Client: The target is the molybdopterin synthase sulfur carrier subunit from Thermoprotei: MKITILFFATLRDKFGKEKTVKLNRNSTRLIEVISKVDGLKEEIVEGGSIKKMYKILVNGINVEFLDKLDTLVRDGDEICIFPPAGGG

The starting nanobody, numbered sequentially, is: EVQLVESGGGLVEAGGSLRLSCVASGLTSSLLFIAWFRQVPGQEREFVSHILLLGRKAYYADSVKGRFTISRDNAKNAMYLQMNELKPDDTAVYYCAAATSLDVYPRRPSFADFWGQGTQVTVSS

Here is the predicted structure of the unmutated complex.
Amino acid sequence: MKITILFFATLRDKFGKEKTVKLNRNSTRLIEVISKVDGLKEEIVEGGSIKKMYKILVNGINVEFLDKLDTLVRDGDEICIFPPAGGG
Amino acid sequence: EVQLVESGGGLVEAGGSLRLSCVASGLTSSLLFIAWFRQVPGQEREFVSHILLLGRKAYYADSVKGRFTISRDNAKNAMYLQMNELKPDDTAVYYCAAATSLDVYPRRPSFADFWGQGTQVTVSS
Repeated sequence: MKITILFFATLRDKFGKEKTVKLNRNSTRLIEVISKVDGLKEEIVEGGSIKKMYKILVNGINVEFLDKLDTLVRDGDEICIFPPAGGG
Repeated sequence: EVQLVESGGGLVEAGGSLRLSCVASGLTSSLLFIAWFRQVPGQEREFVSHILLLGRKAYYADSVKGRFTISRDNAKNAMYLQMNELKPDDTAVYYCAAATSLDVYPRRPSFADFWGQGTQVTVSS
């Protein structure tokens, strides 16, 4: 499967505008996709949870309305990641 | 403040097509989501489609996938809903809705900070 991650604001400086994650699977958990991008897990995850004030949207839906880091993702899904407001 | 104005509704025979427009005005740079909902009298507003304006993809209710398509004209602050292969069950008032927060569930009417007036779509058999 192929997942697209879009980065915004200050995250673009660290990760660029987008990353593509390719996995030889039909579906996986969001945390597994995050773990495939060097430095991303350390940036946005702490103690098994999304760091305070970061927003992660899977297909335009904030994962706080889904299963958070356990949210299932599939081929062609789009993940948008926003850093804390005011920090850019 | 944001104002949303829908247009393009009308009467069409089953199998026909219509194109709805949603034009936004006011403080439109604050918008993060735009969605279409529809309502049949006596029922709650039903999700049709949504888009995260910073993303690249639009998302659709299963009942309209493959028949409805969103497009945008950023210069006009307009979003269009192309509705093809219309069925009598698509008869409803169609509303454009928008939100300024990422902390919303855009498939529920409660997500919206702003609503348009609605435009009637009637599909005859």

Consultant: All structures and binding effects here are predictions from computer-generated interfaces, not measurements.

Client: What does P106S do in the binder's CDR3?

Consultant: Predicted affinity falls. Pro106 rests against target Ile61, whereas serine hydrogen-bonds to the backbone of target Gly60. Binder Asp103 also loses its hydrogen bond to target Asn62. Proline's nonpolar, rigid ring probably matters more than the new bond.

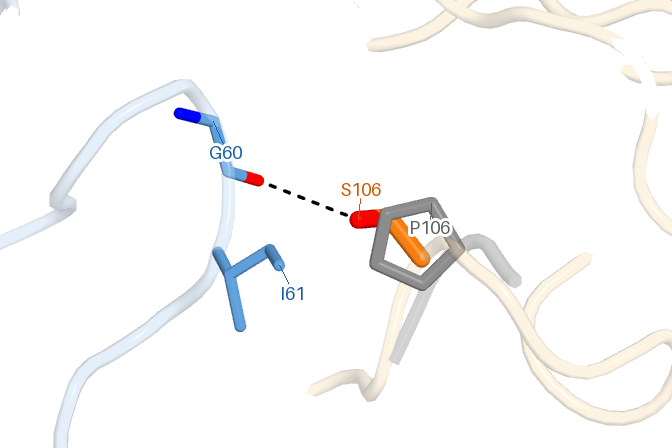
P106S beside target Gly60 and Ile61, with the old side chain gray, the new one orange and target residues blue. The close-ups each come from a single predicted structure, whose polar contacts are dashed; the description keeps to bonds found in a majority of the models.

Client: And D103W, in the same loop?

Consultant: The modelled interaction gets weaker. Aspartate forms a salt bridge with target Lys55 and a hydrogen bond with Asn62. Tryptophan still touches Lys55 but makes neither bond, and its bulk may suit this polar spot poorly.

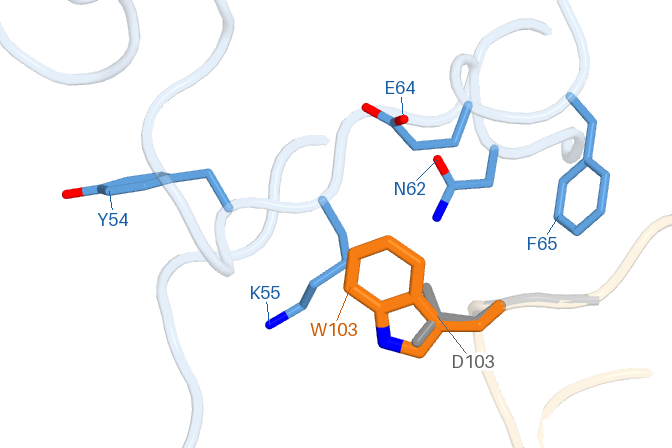
D103W with target Lys55, Asn62 and Phe65.

Client: What about Y105R in CDR3?

Consultant: It is strongly disfavored by the calculation. Tyr105 lies against target Ile61 and Phe65. A long, charged side chain may suit that hydrophobic patch badly, but the arginine variant cannot be placed reliably, so this is conjecture.

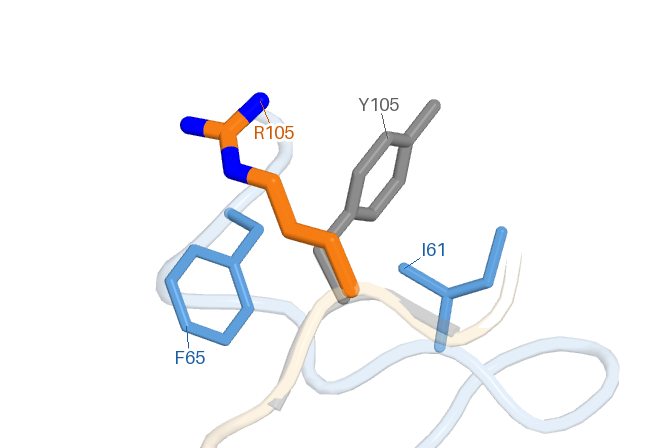
Y105R with target Ile61 and Phe65.

Client: How does L52F fare in CDR2?

Consultant: Predicted affinity rises. Phenylalanine keeps leucine's contacts with target Leu57 and Cys80 and also reaches Gly60 and Phe82, although binder Lys57 loses contact with target Glu78. The larger ring seems to cover this hydrophobic surface better. This becomes the current lead.

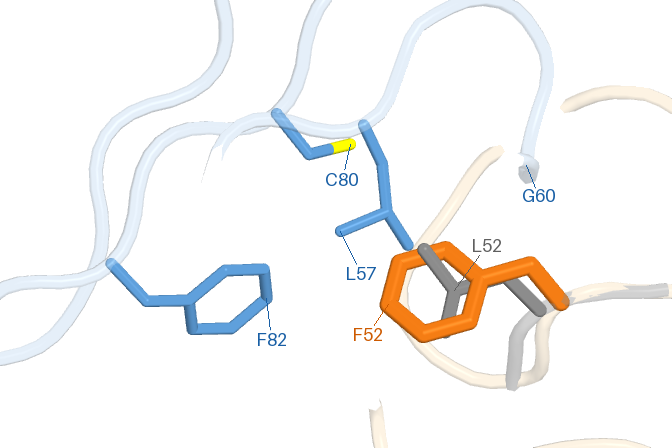
L52F with target Leu57, Gly60, Cys80 and Phe82.

Client: What happens on adding F33H, in CDR1?

Consultant: The predicted effect is positive, so it joins L52F in the current lead. Both rings only graze target Leu57 and Gly60. Elsewhere, binder His50 gains contact with Gly60, while binder Leu102 loses its backbone hydrogen bond to target Asn62. These contacts don't clearly explain the gain.

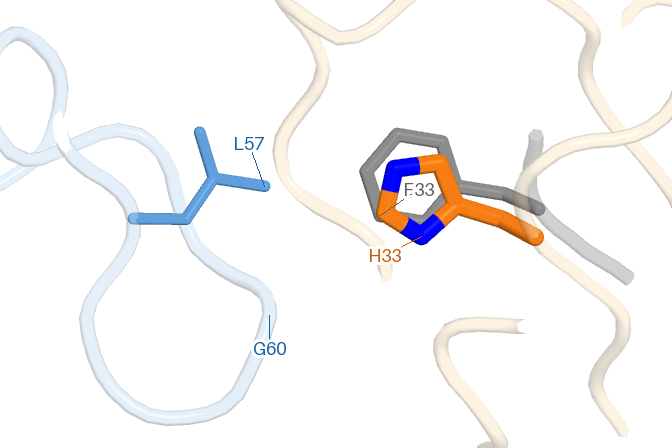
F33H with target Leu57 and Gly60.

Client: The next step is R107Y, in CDR3.

Consultant: That is predicted to destabilize the complex. Arg107 leans on target Ile61, while tyrosine finds no lasting contact. A flexible chain may fit here better than a rigid ring.

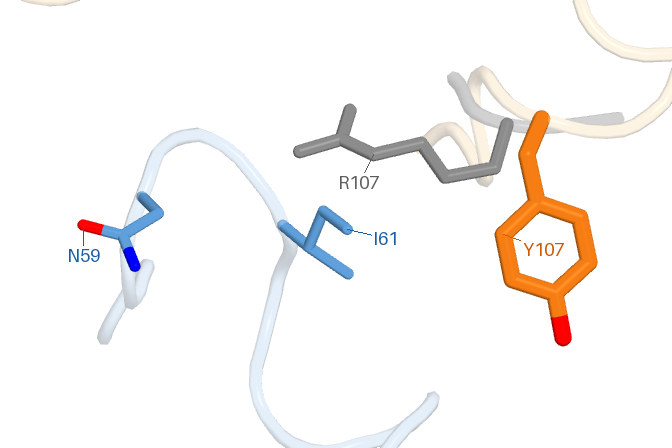
R107Y with target Asn59 and Ile61.

Client: And H50N in CDR2?

Consultant: The calculation disfavors it. His50 sits against target Gly60, which the smaller asparagine apparently cannot reach consistently. A new hydrogen bond from binder Tyr59 to target Asn59 doesn't compensate.

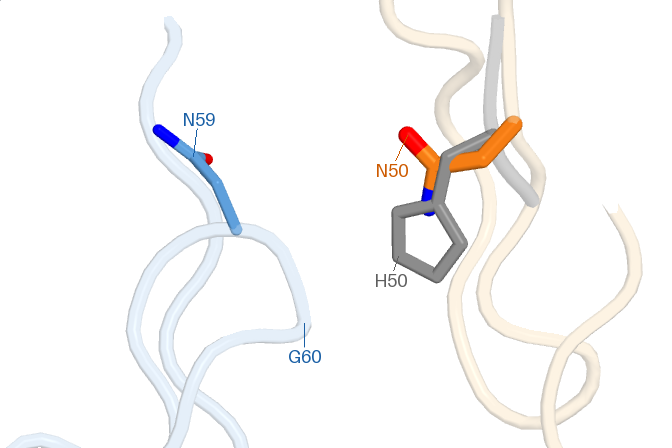
H50N with target Asn59 and Gly60.

Client: What does L102T do in CDR3?

Consultant: Predicted affinity falls. Leucine nestles against target Lys55 and Phe82. Threonine, shorter and more polar, leaves Phe82 and merely brushes Lys55, Leu57 and Asn62, which suggests this position needs hydrophobic reach.

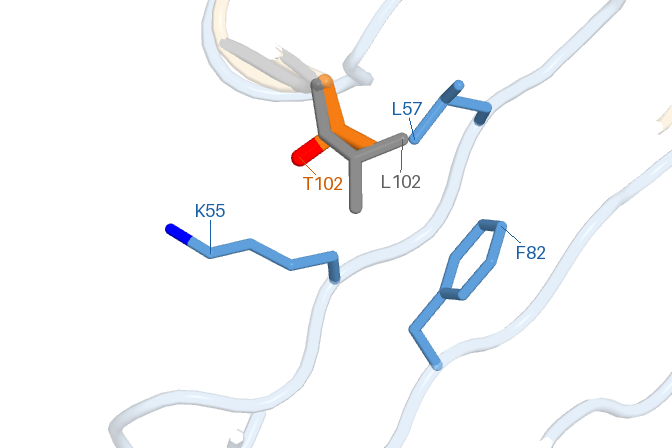
L102T with target Lys55, Leu57 and Phe82.

Client: How about Y105N?

Consultant: The modelled interaction gets stronger. Asparagine keeps tyrosine's contacts with target Ile61 and Phe65. Around it, the backbones of binder Leu102 and Val104 gain hydrogen bonds to target Asn62, and binder Pro106 gains contact with target Gly60. A compact side chain may let the loop settle closer. The current lead now carries L52F+F33H+Y105N.

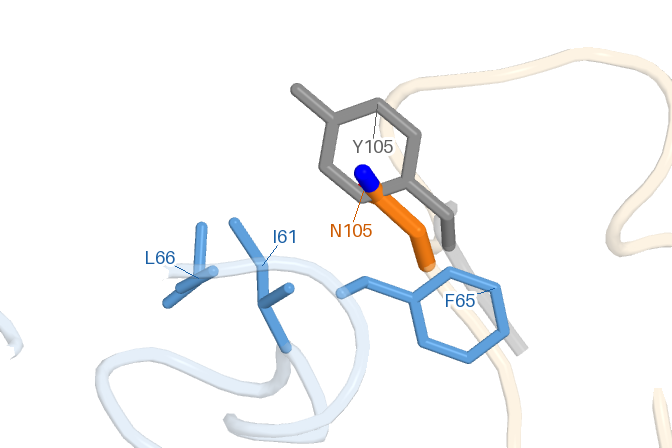
Y105N with target Ile61, Phe65 and Leu66.

Client: What does Y59R do in CDR2?

Consultant: Predicted affinity falls sharply. Arginine keeps tyrosine's contact with target Asn59 and adds hydrogen bonds to it and to the target Gly76 backbone. However, two contacts present in the current lead disappear: binder Leu102 with target Leu57, and binder Arg107's hydrogen bond to the target Asn59 backbone. The local gains may come at CDR3's expense.

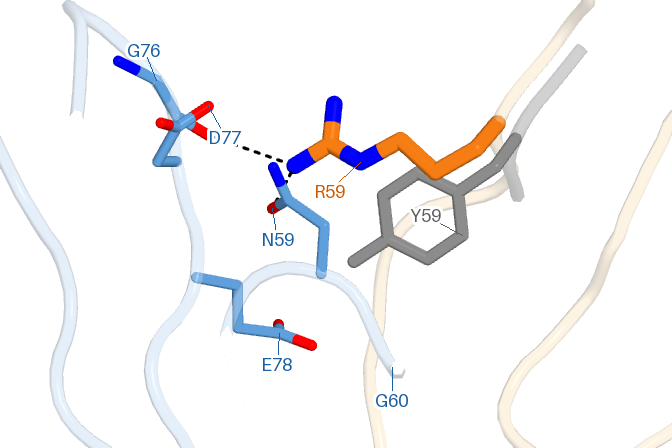
Y59R with target Asn59, Gly76 and Glu78.

Client: And Y59T?

Consultant: Its predicted effect is negative. Threonine still touches target Asn59, and binder His33 and Lys57 gain contacts, but the same two CDR3 interactions vanish, as does binder Arg56's contact with target Leu6. Both substitutions suggest that tyrosine helps position the wider interface.

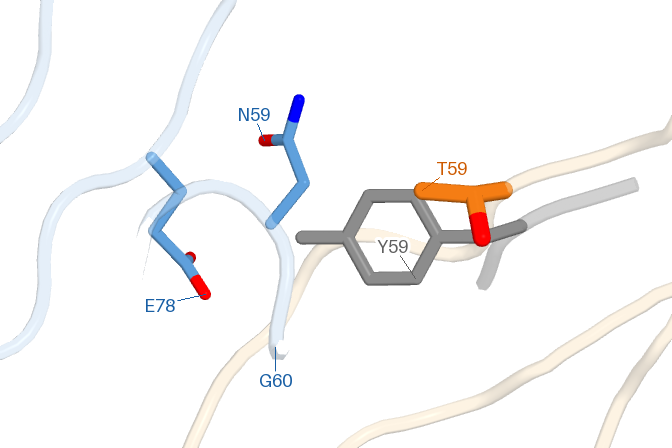
Y59T with target Asn59, Gly60 and Glu78.

Client: What about R107F?

Consultant: The modelled interaction gets much weaker. Phenylalanine keeps the contact with target Ile61 but cannot supply arginine's hydrogen bond to the Asn59 backbone. Binder His33 also replaces His50 against target Gly60. Since tyrosine is disfavored too, this position seems to want a long, flexible hydrogen-bond donor.

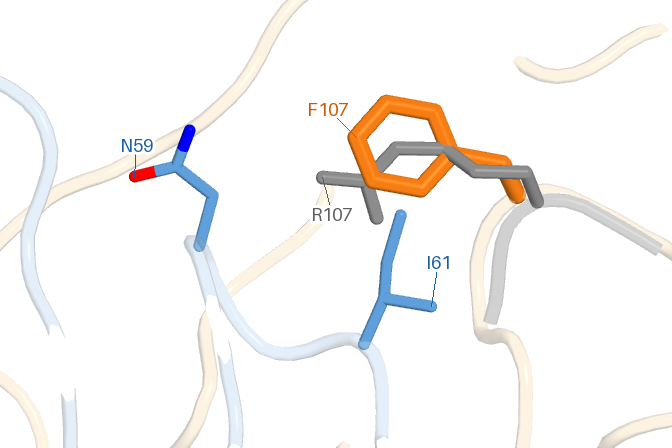
R107F with target Asn59 and Ile61.

Client: How does D103S compare?

Consultant: Predicted affinity is essentially unchanged, and the current lead keeps Asp103. Serine gives up the salt bridge to target Lys55 and the hydrogen bond to Asn62, only skimming those residues and Phe65. The bonds thus appear dispensable, and tryptophan's penalty more likely reflects its size.

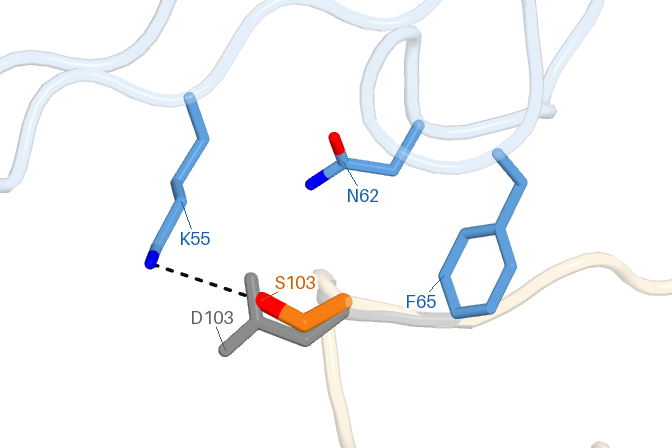
D103S with target Lys55, Asn62 and Phe65.

Client: And L102I?

Consultant: It is predicted to destabilize the complex. Isoleucine touches target Lys55, Leu57 and Phe82 just as leucine does, but the backbone hydrogen bond to Asn62 is lost. Like threonine, it branches next to the backbone, which may distort the loop.

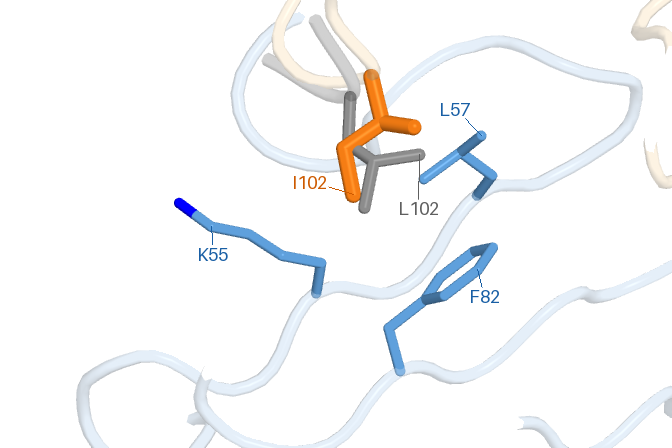
L102I with target Lys55, Leu57 and Phe82.

Client: What follows from P106V?

Consultant: The predicted effect is strongly negative. Proline fits against target Gly60 and Ile61, whereas valine only grazes Gly60, and the backbone hydrogen bond between binder Val104 and target Asn62 breaks. With both polar and nonpolar replacements disfavored, proline's hold on the loop's shape looks important.

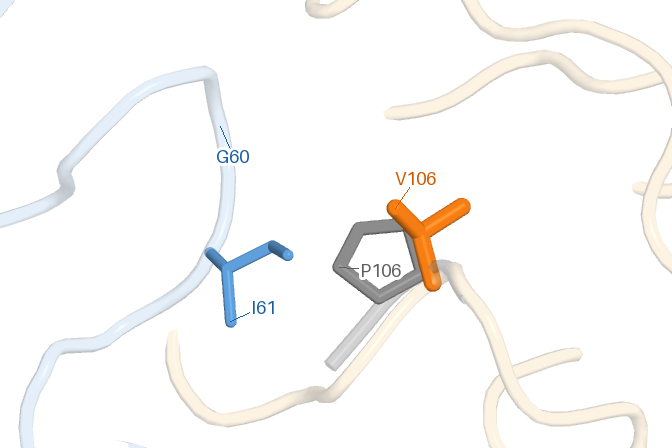
P106V with target Gly60 and Ile61.

Client: What about N105G?

Consultant: Predicted affinity falls steeply. Glycine retains only faint contact with target Ile61 and Phe65. Binder Pro106 leaves target Gly60 and Ile61, and binder Leu102 loses its bond to target Asn62, though binder Phe111 gains contact with Ile61. Without a side chain here, the loop probably becomes too loose.

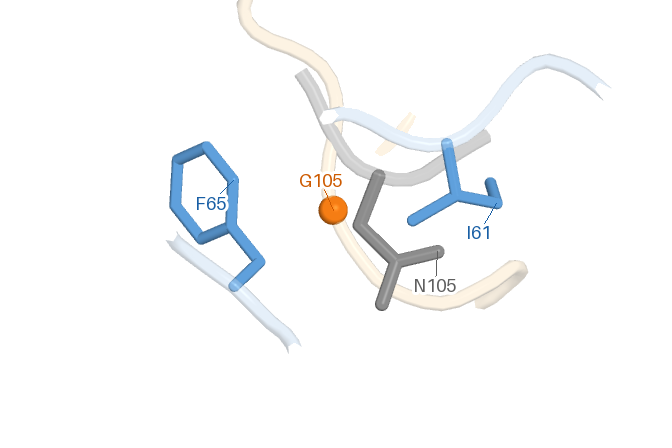
N105G with target Ile61 and Phe65.

Client: And R108N in CDR3?

Consultant: The calculation shows no real change, so Arg108 stays. Neither side chain makes sustained contact with the target.

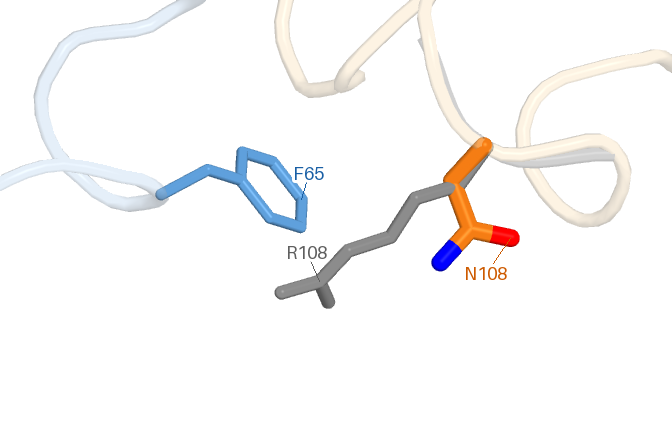
R108N with target Phe65.

Client: Which design comes out best overall?

Consultant: The one carrying F33H+L52F+Y105N, with a confidently modelled interface and much higher predicted affinity than the start. Its sequence is: EVQLVESGGGLVEAGGSLRLSCVASGLTSSLLHIAWFRQVPGQEREFVSHIFLLGRKAYYADSVKGRFTISRDNAKNAMYLQMNELKPDDTAVYYCAAATSLDVNPRRPSFADFWGQGTQVTVSS

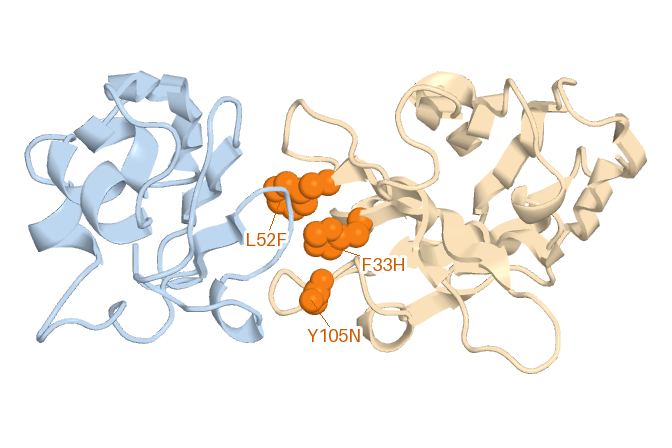
The final complex, with the target pale blue, the binder pale orange and side chains that differ from the start as orange spheres.

Client: What does this target want from a binder?

Consultant: The predictions favor hydrophobic cover for its strands and a well-shaped CDR3 along its Asn59 to Asn62 loop. In CDR2, that means aromatic Phe52 over target Leu57, Cys80 and Phe82, His50 against target Gly60, and Tyr59 against target Asn59. Binder Leu54, Arg56 and Lys57 also contribute contacts, including Arg56's salt bridge to target Glu18, but were never varied. In CDR1, histidine is favored over phenylalanine at 33.

In CDR3, the calculation prefers leucine at 102, compact asparagine at 105, rigid proline at 106 and hydrogen-bonding arginine at 107, with backbone bonds to target Asn62. Position 103 accepts aspartate or serine, and 108 accepts arginine or asparagine.

The predictions argue against branching near the backbone at 102, bulk at 103, arginine or glycine at 105, aromatic rings at 107, and the replacements tried for His50, Tyr59 and Pro106. They also disfavor new hydrogen bonds that cost the binder its fit elsewhere.